Minibinder variants against a muconolactone isomerase domain-containing protein from the TACK group

Target sequence, possibly a single domain of the protein: MKFLILQQIDREVPIEMWTKLLPAQFKYYDDLEKEGKIEVSYHLIGRKGNLLIVNVDSDEELSSIIGEDPFFFHSKREVYPLTTRETHKKSLKKLLKRDEPLTGRQ

Starting minibinder, 77 residues: SELEEAVRELLELVGRDPSPAARRLAELAEEALEAYERGDPGWRLISGRYALDASDEEIEAWKRVMYALDREERRRQ

Structure prediction before any mutation:
Amino acid sequence: MKFLILQQIDREVPIEMWTKLLPAQFKYYDDLEKEGKIEVSYHLIGRKGNLLIVNVDSDEELSSIIGEDPFFFHSKREVYPLTTRETHKKSLKKLLKRDEPLTGRQ
Amino acid sequence: SELEEAVRELLELVGRDPSPAARRLAELAEEALEAYERGDPGWRLISGRYALDASDEEIEAWKRVMYALDREERRRQ
């Protein structure tokens, strides 16, 4: 299962918190990348935030990855489930086949 | 003090919420204070794993405790 995570770090985070949290987050992400759990990791230029694509085996694993992030308490996030373009095409073909006009069904 | 007030406010909020996440935030505040008092810098790095479902208001109260601790540590340096 793949998820996109967009995180925005809160503006009020004190500088001394940053000096501890950032190195911990870098190590945390390095470890997750080595395990294949983080597939993509980017910093968002011009803002205090980052983007992850994570590859997990369950919703519980997703929750663990989010909650163990050193910035968890100091950020807000949006989480989007992902599928492939191929799977999306298959879903659209199936939907269009089933989408007959209800007005002709009396 | 600011720290004492922040802790009191968090515990009052958590006391009104029977959820496991709220109980976990109270435990995290105790853990942070104990780590701070023994000089363990890890108090900033306490895990949020079991507090994921805490309300936004509870998370903000927890942040006020953390930031009050940070300010107190800076004053002592």
């Amino acid at each position: 299962m793949k998820f996109l995570i967009l995180q925005q770090i809160d503006r009020e985070v004190p500088i001394e918190m940053w000096t501890k949290l950032l190195p911990a987050q870098f190590k945390y992400y390095d470890d997750l990348e080595k395990e294949g759990k983080i597939e993509v990791s980017y910093h968002l230029i011009g803002r205090k935030g980052n983007l992850l694509i994570v590859n997990v085996d369950s919703d519980e694993e997703l929750s663990s990855i989010i909650g163990e992030d050193p910035f968890f308490f100091h950020s807000k996030r949006e989480v989007y489930p992902l599928t492939t373009r191929e799977t999306h095409k298959k879903s659209l073909k199936k939907l269009l086949k089933r989408d007959e006009p209800l007005t002709g069904r009396q | 003090s600011e720290l004492e007030e922040a802790v009191r406010e968090l515990l009052e909020l958590v006391g009104r919420d029977p959820s496991p996440a709220a109980r976990r935030l109270a435990e995290l505040a105790e853990e942070a204070l104990e780590a701070y008092e023994r000089g363990d810098p890890g108090w900033r790095l306490i895990s949020g794993r079991y507090a994921l479902d805490a309300s936004d208001e509870e998370i903000e109260a927890w942040k006020r405790v953390m930031y009050a601790l940070d300010r107190e540590e800076r004053r002592r340096q």

The site on the target centred on the loop holding Phe72, Phe73 and His74, with the helix around Gly67 on one side and the stretch from Asp10 to Ala24 on the other. All structures and changes in binding described here came from computation, not measurement.

In the starting design, binder Leu25 and Leu28 from helix 2, Ala51 from the following loop, and Ile59, Trp62 and Lys63 from helix 3 gathered around target Phe73. The binder loop also lay against target Met17, Lys20, Leu21 and Ala24, and made hydrogen bonds to target Gly67 and Glu68. Binder helix 3 continued past target Pro14 and His74, with salt bridges to target Asp10, Glu12, Glu16 and Lys76 along its length. Each design below made one substitution in the working design, meaning the best variant up to that point.

1. Binder Trp62 to Phe raised computed binding. This helix 3 position rested against target Phe73 with either ring, while binder Leu45 lost contact with target Leu21 and binder Leu52 with target Gly67. The smaller ring may have fitted the space beside Phe73 more comfortably while preserving the aromatic contact. This variant became the working design.

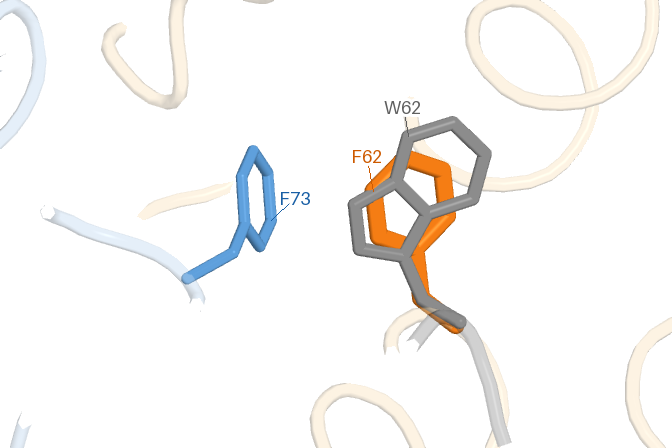
Binder Trp62 to Phe beside target Phe73, with the old side chain in gray, the new one in orange and target residues in blue. Each close-up shows one of several predicted models, with close polar atoms joined by dashes; a bond that most other predictions lack is treated as absent in the text.

2. Binder Glu73 to Ala was predicted to be strongly deleterious. Neither side chain, in helix 3, touched the target consistently. Elsewhere, binder Leu45 and Asp70 gained contact with target Leu21 and Met17 respectively, and binder Leu52 parted from target Ile66. These shifts did not explain so large a loss. The binder kept Glu73.

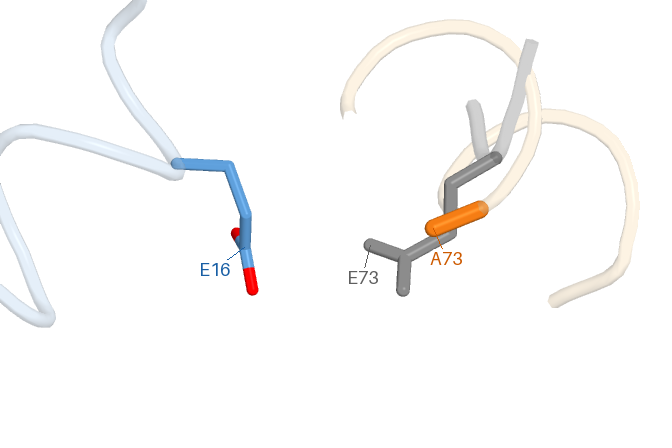
Binder Glu73 to Ala, shown with target Glu16.

3. With binder Ala51 changed to Arg, computed binding went down sharply. The alanine had pressed its methyl group against target Phe73 from the binder loop, whereas the arginine variant could not be placed reliably on the target. A long, charged side chain was probably hard to accommodate in this close, nonpolar setting.

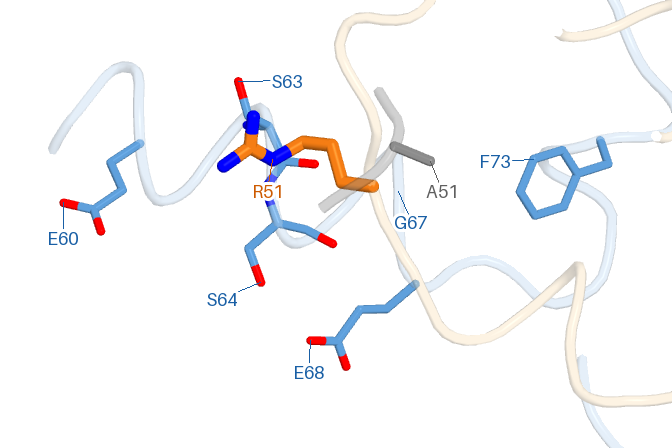
Binder Ala51 to Arg, overlaid on the earlier design's pose, with target Glu60, Ser63, Ser64, Gly67, Glu68 and Phe73.

4. Binder Tyr67 to Asp caused a large fall in computed binding. From helix 3, the tyrosine had contacted target Glu12, Val13, Pro14, Met17 and His74, and had hydrogen-bonded to that histidine. No dependable model of the complex emerged with aspartate. Its short side chain presumably could not cover the same surface, and it would have brought negative charge near target Glu12.

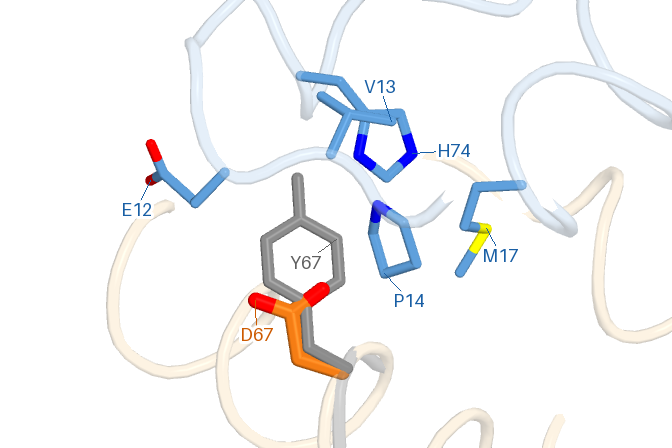
Binder Tyr67 to Asp, overlaid on the earlier design's pose, with target Glu12, Val13, Pro14, Met17 and His74.

5. The substitution of binder Gly48 to Gln was predicted to be highly deleterious. This loop glycine had formed a main-chain hydrogen bond with target Gly67, and with glutamine the binder's placement became uncertain. Glycine allows backbones to approach closely and adopts conformations that other residues disfavor, and either property may have mattered here.

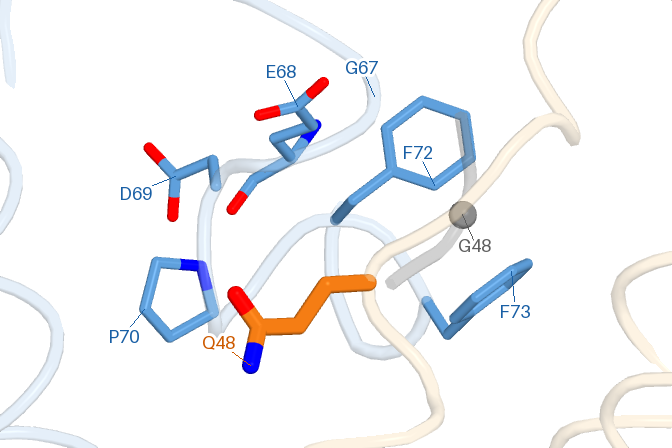
Binder Gly48 to Gln among target Gly67, Glu68, Asp69, Pro70, Phe72 and Phe73.

6. Changing binder Tyr67 to Phe lowered computed binding greatly. Phenylalanine retained the ring but lacked the hydroxyl, the likely source of the hydrogen bond to target His74, and the variant had no well-defined bound arrangement. Taken with the aspartate result, this suggested that the position needed both a broad ring and a polar group at its tip.

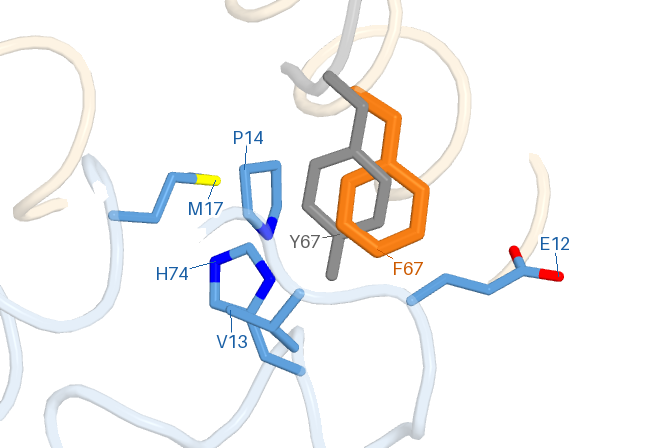
Binder Tyr67 to Phe, shown with target Glu12, Val13, Pro14, Met17 and His74.

7. Binder Met66 to Leu was predicted to be beneficial. The helix 3 methionine had only grazed target Met17. Leucine lightly touched both Met17 and His74 of the target, and binder Leu52 regained contact with target Gly67. Being less flexible and well suited to a helix, leucine may have steadied the edge of the interface, although such light contacts left the cause uncertain. Leu66 joined Phe62 in the working design.

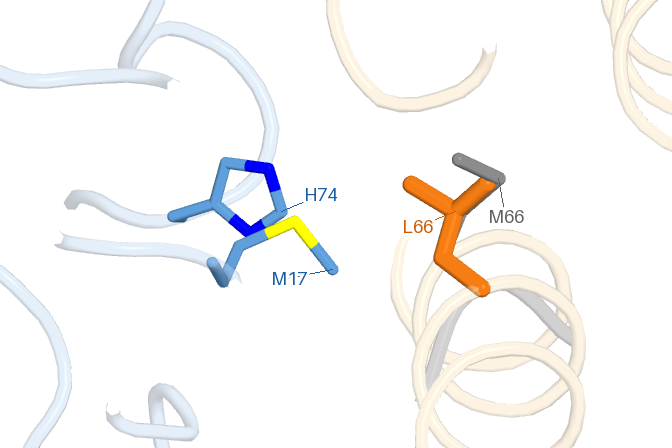
Binder Met66 to Leu beside target Met17 and His74.

8. Binder Ile46 to Leu left computed binding essentially unchanged. The loop isoleucine had sat against target Phe73, which leucine only brushed, while binder Ile59 came into firmer contact with the same ring. One hydrophobic contact may have made up for the other. The working design retained Ile46.

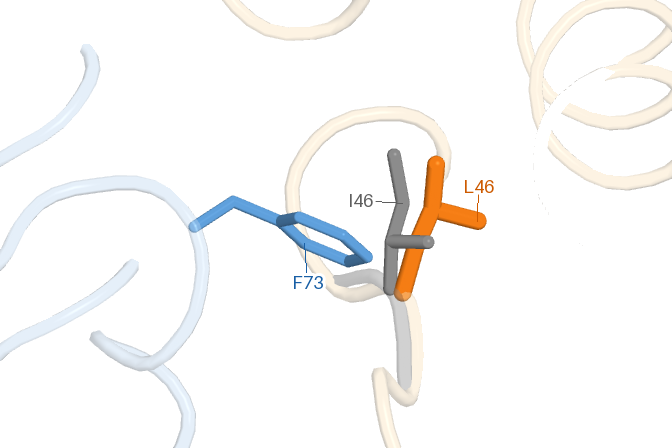
Binder Ile46 to Leu beside target Phe73.

9. When binder Leu52 was changed to Ser, computed binding dropped steeply. The loop leucine had lain across target Ser63, Gly67 and Phe72, but the serine variant gave no trustworthy placement. A glycine leaves an open patch on a helix surface that a bulky hydrophobic partner can cover, and serine was probably too small and polar for that role.

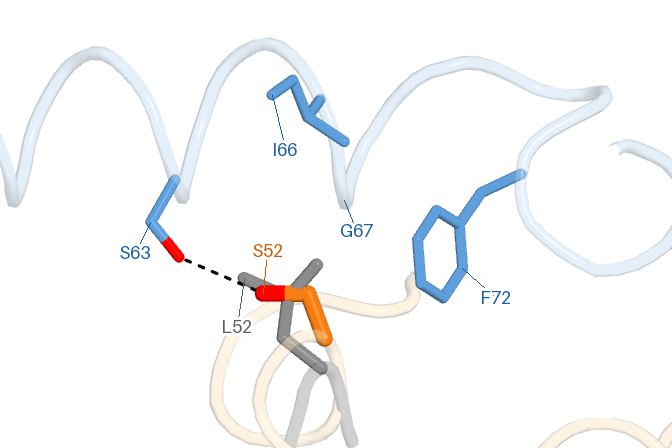
Binder Leu52 to Ser with target Ser63, Ile66, Gly67 and Phe72.

10. For binder Ala51 to Tyr, the prediction was strongly deleterious. Tyrosine gave up alanine's contact with target Phe73 and only skimmed target Phe72. Along the loop, binder Ile46 left target Phe73, binder Ser47 lost its hydrogen bond to target Glu68, and binder Leu52 left target Gly67, although binder Leu45 reached target Lys20. The large ring appeared to have displaced the loop, in keeping with the poor tolerance of arginine.

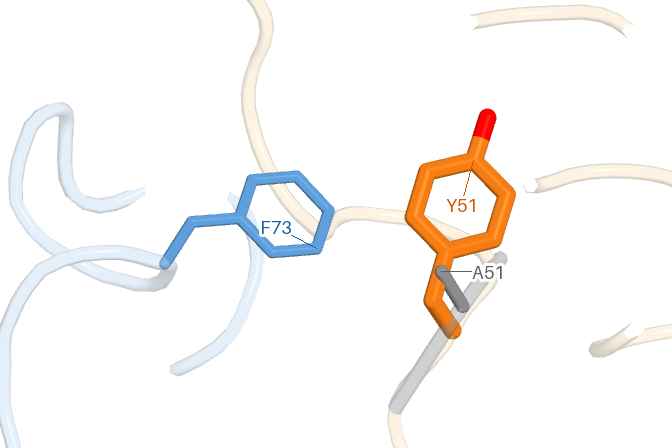
Binder Ala51 to Tyr, shown with target Phe73.

11. With binder Gly42 changed to Glu, computed binding went up. Neither residue at this loop position made a lasting contact with the target, and no contacts changed elsewhere, so the interface offered no explanation. An effect on the binder's own loop, such as reduced flexibility, was one possibility. Glu42 was carried forward with Phe62 and Leu66.

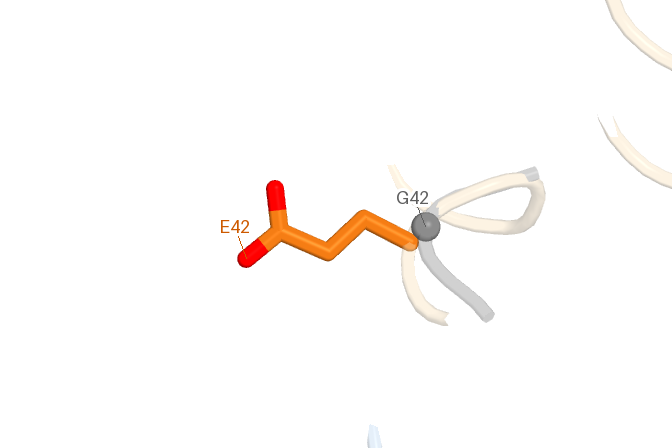
Binder Gly42 to Glu, with no target residue near enough to be drawn.

12. Binder Leu52 to Ile was predicted to be neutral. Isoleucine kept the contacts with target Ser63 and Phe72 and exchanged target Gly67 for Ile66. Binder Glu60 lost its salt bridge to target Lys76, but also moved away from the similarly charged target Asp10. Set against serine, the result suggested that hydrophobic bulk mattered more here than exact branching. Leu52 stayed in the working design.

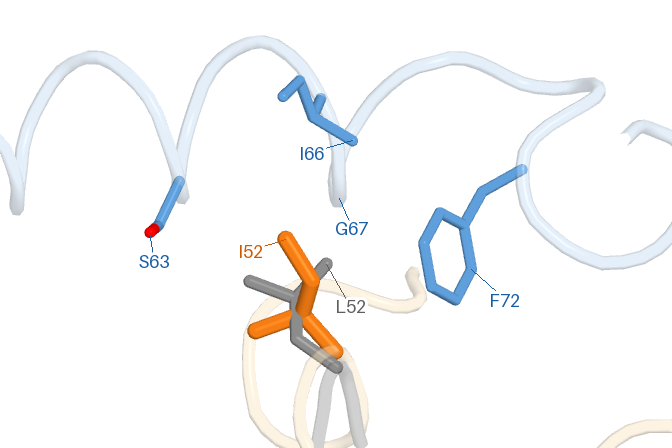
Binder Leu52 to Ile with target Ser63, Ile66, Gly67 and Phe72.

13. Binder Tyr67 to Phe, now made alongside Leu66 and Glu42, again sent computed binding far down. Tyrosine had still contacted target Glu12, Pro14, Met17 and His74 and hydrogen-bonded to His74, and without its hydroxyl the complex could not be modelled with confidence. The intervening substitutions evidently had not relieved the dependence on that group.

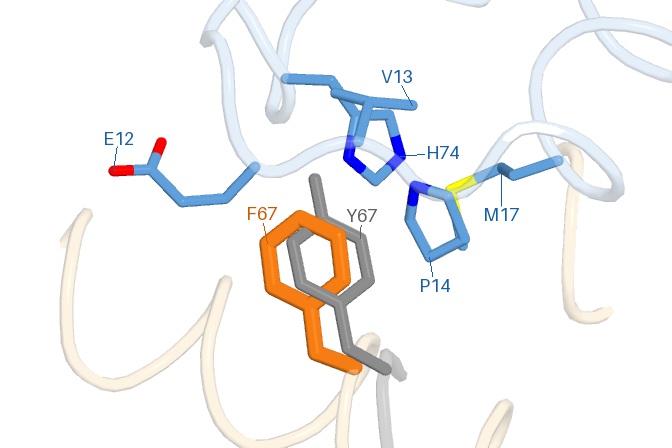
Binder Tyr67 to Phe among target Glu12, Val13, Pro14, Met17 and His74.

14. Changing binder Leu66 to Phe was predicted to be severely deleterious. Leucine had made only glancing contact with target Met17 and His74, yet the phenylalanine variant had no convincing position on the target. Since methionine had been tolerated and leucine preferred, the space seemed to suit a medium-sized side chain, and a rigid ring may have crowded its neighbors.

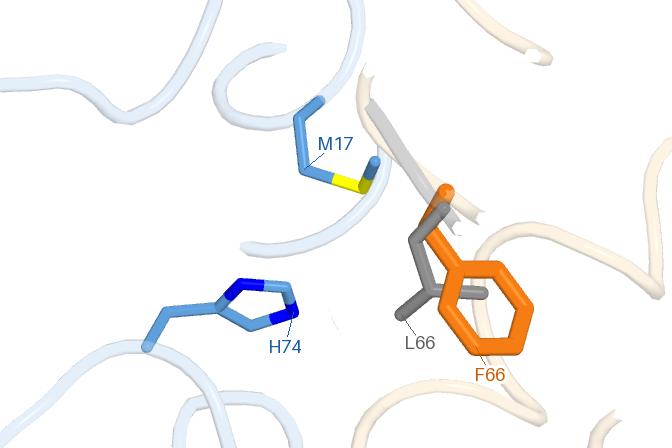
Binder Leu66 to Phe, overlaid on the earlier design's pose, with target Met17 and His74.

15. After binder Ile59 was changed to Val, computed binding stayed about level. Both side chains only just reached target Phe73 from helix 3, so removing one carbon probably cost little. Target Gly67 lost its main-chain hydrogen bond with binder Arg49 and its contact with binder Leu52, without an evident penalty. Ile59 was retained.

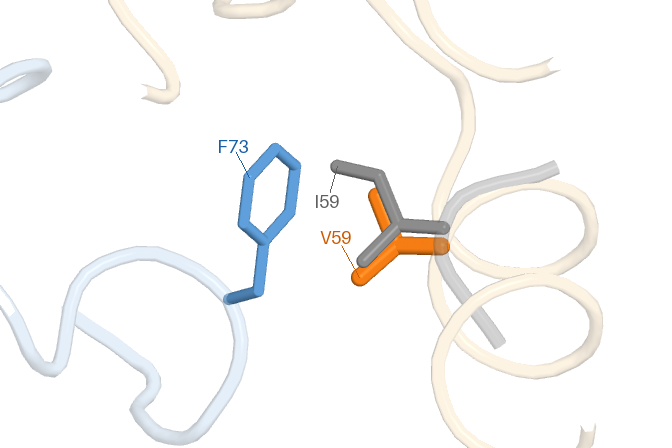
Binder Ile59 to Val beside target Phe73.

16. Binder Asp70 to Tyr brought computed binding down by a wide margin. The helix 3 aspartate had touched target Pro14, and tyrosine added target Met17. Binder Trp43 also reached Met17, binder Arg49 formed a salt bridge with target Glu68, and binder Lys63 hydrogen-bonded to the backbone of target Ser75. Meanwhile, binder Glu60 moved away from target Asp10 and binder Ala51 separated from target Phe73. That last change may have signalled a poorer central fit, but the mostly favorable-looking contacts did not account for the outcome.

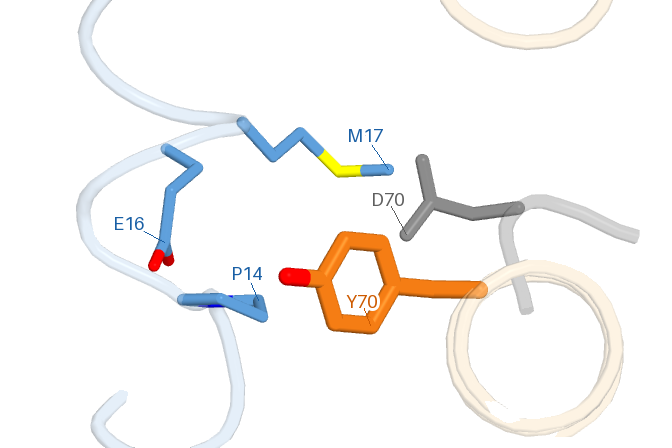
Binder Asp70 to Tyr with target Pro14, Glu16 and Met17.

17. The predicted effect of binder Arg44 to Phe was neutral. The loop arginine had lain along target Glu16, Met17 and Lys20, and phenylalanine shifted to Met17, Lys20 and Leu21. Binder Asp70 and Glu73 gained salt bridges to target Lys20. In return, binder Leu45 lost target Leu21, and target Gly67 lost both its hydrogen bond with binder Arg49 and its contact with binder Leu52. Gains and losses appeared to cancel, and Arg44 remained.

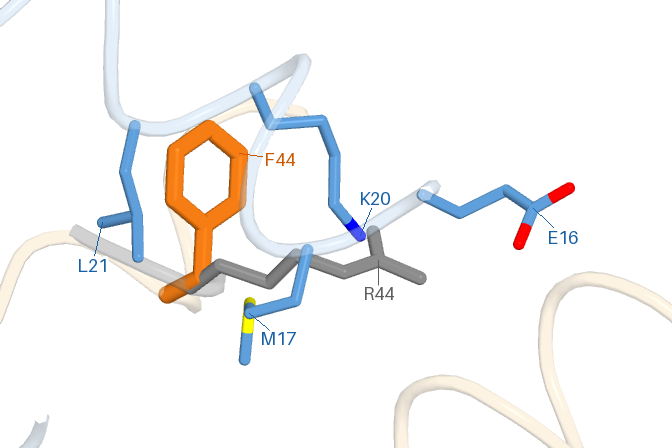
Binder Arg44 to Phe with target Glu16, Met17, Lys20 and Leu21.

18. Binder Phe62 to Val reduced computed binding drastically. Valine still touched target Phe73, but binder Ala51 no longer did. Binder Ser47 lost its hydrogen bond to target Glu68, and binder Glu60 its salt bridge to target Lys76. Firmer contact from binder Ile59 to Phe73 and a salt bridge from binder Arg49 to Glu68 did not compensate. Valine was probably too small to support the pocket, and it is less favorable in a helix, leaving phenylalanine the best apparent fit of the residues tried.

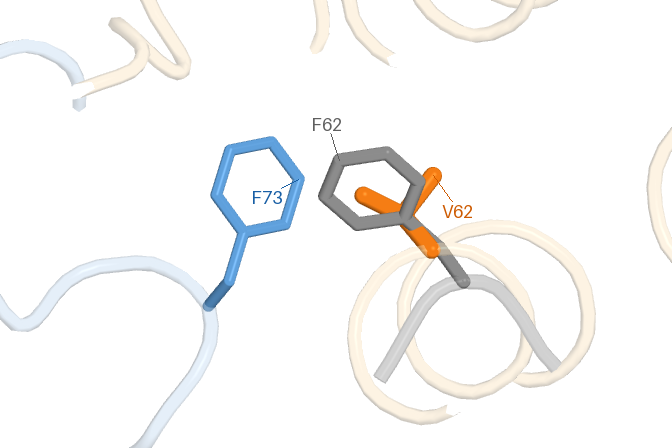
Binder Phe62 to Val beside target Phe73.

19. Binder Ala51 to Ser was predicted to be strongly deleterious. Serine still contacted target Phe73 and nothing shifted elsewhere, so the contacts alone gave no reason. Burying a hydroxyl without a hydrogen-bond partner was a plausible cost. Together with arginine and tyrosine, serine suggested that this position had to be both small and nonpolar, and Ala51 was kept.

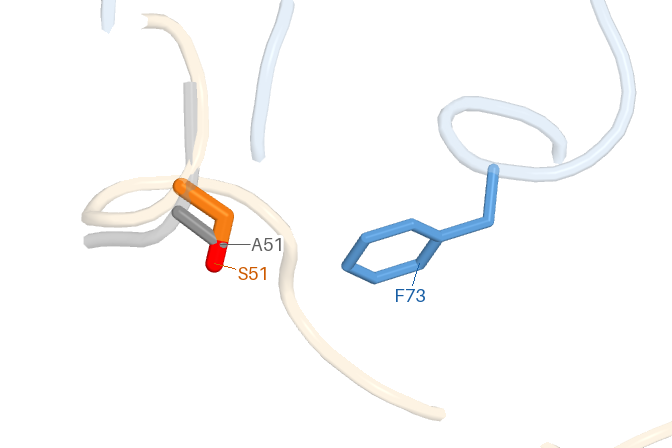
Binder Ala51 to Ser beside target Phe73.

The best design overall combined Trp62 to Phe, Met66 to Leu and Gly42 to Glu. Its computed binding was far above that of the starting design, and its interface was predicted with confidence.

Final sequence: SELEEAVRELLELVGRDPSPAARRLAELAEEALEAYERGDPEWRLISGRYALDASDEEIEAFKRVLYALDREERRRQ

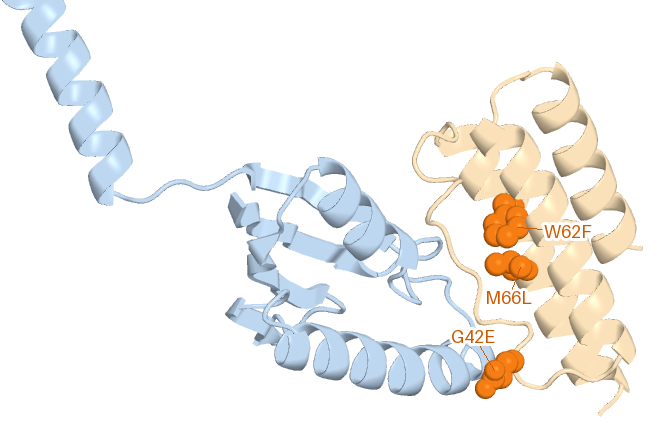
The whole final complex, with the target in pale blue, the binder in pale orange and the side chains that differ from the start as orange spheres.

The predictions favored a closely fitted hydrophobic pocket around target Phe73, lined by binder Leu25, Leu28, Ile46, Ala51 and Phe62. Binder position 51 did best with alanine, and position 62 with phenylalanine. In the binder loop, they favored Gly48, hydrogen-bonded to the backbone of target Gly67, and leucine or isoleucine at 52 against target Ser63 and Phe72. On helix 3, they favored Tyr67, with its ring by target Pro14 and Met17 and its hydrogen bond to target His74, and leucine next to it at 66. Salt bridges from binder Glu60, Lys63 and Arg74 bordered these contacts, but those positions were never varied.

The changes to avoid, according to the predictions, were bulk or polarity at binder position 51, glutamine at 48, a small polar residue at 52, valine at 62, aromatic rings at 66 or 70, and loss of the hydroxyl at 67. Acidic residues were preferred at binder positions 42, 70 and 73, for reasons the contacts left unclear. Binder positions 44, 46 and 59 accepted the hydrophobic substitutions tried with little change in computed binding.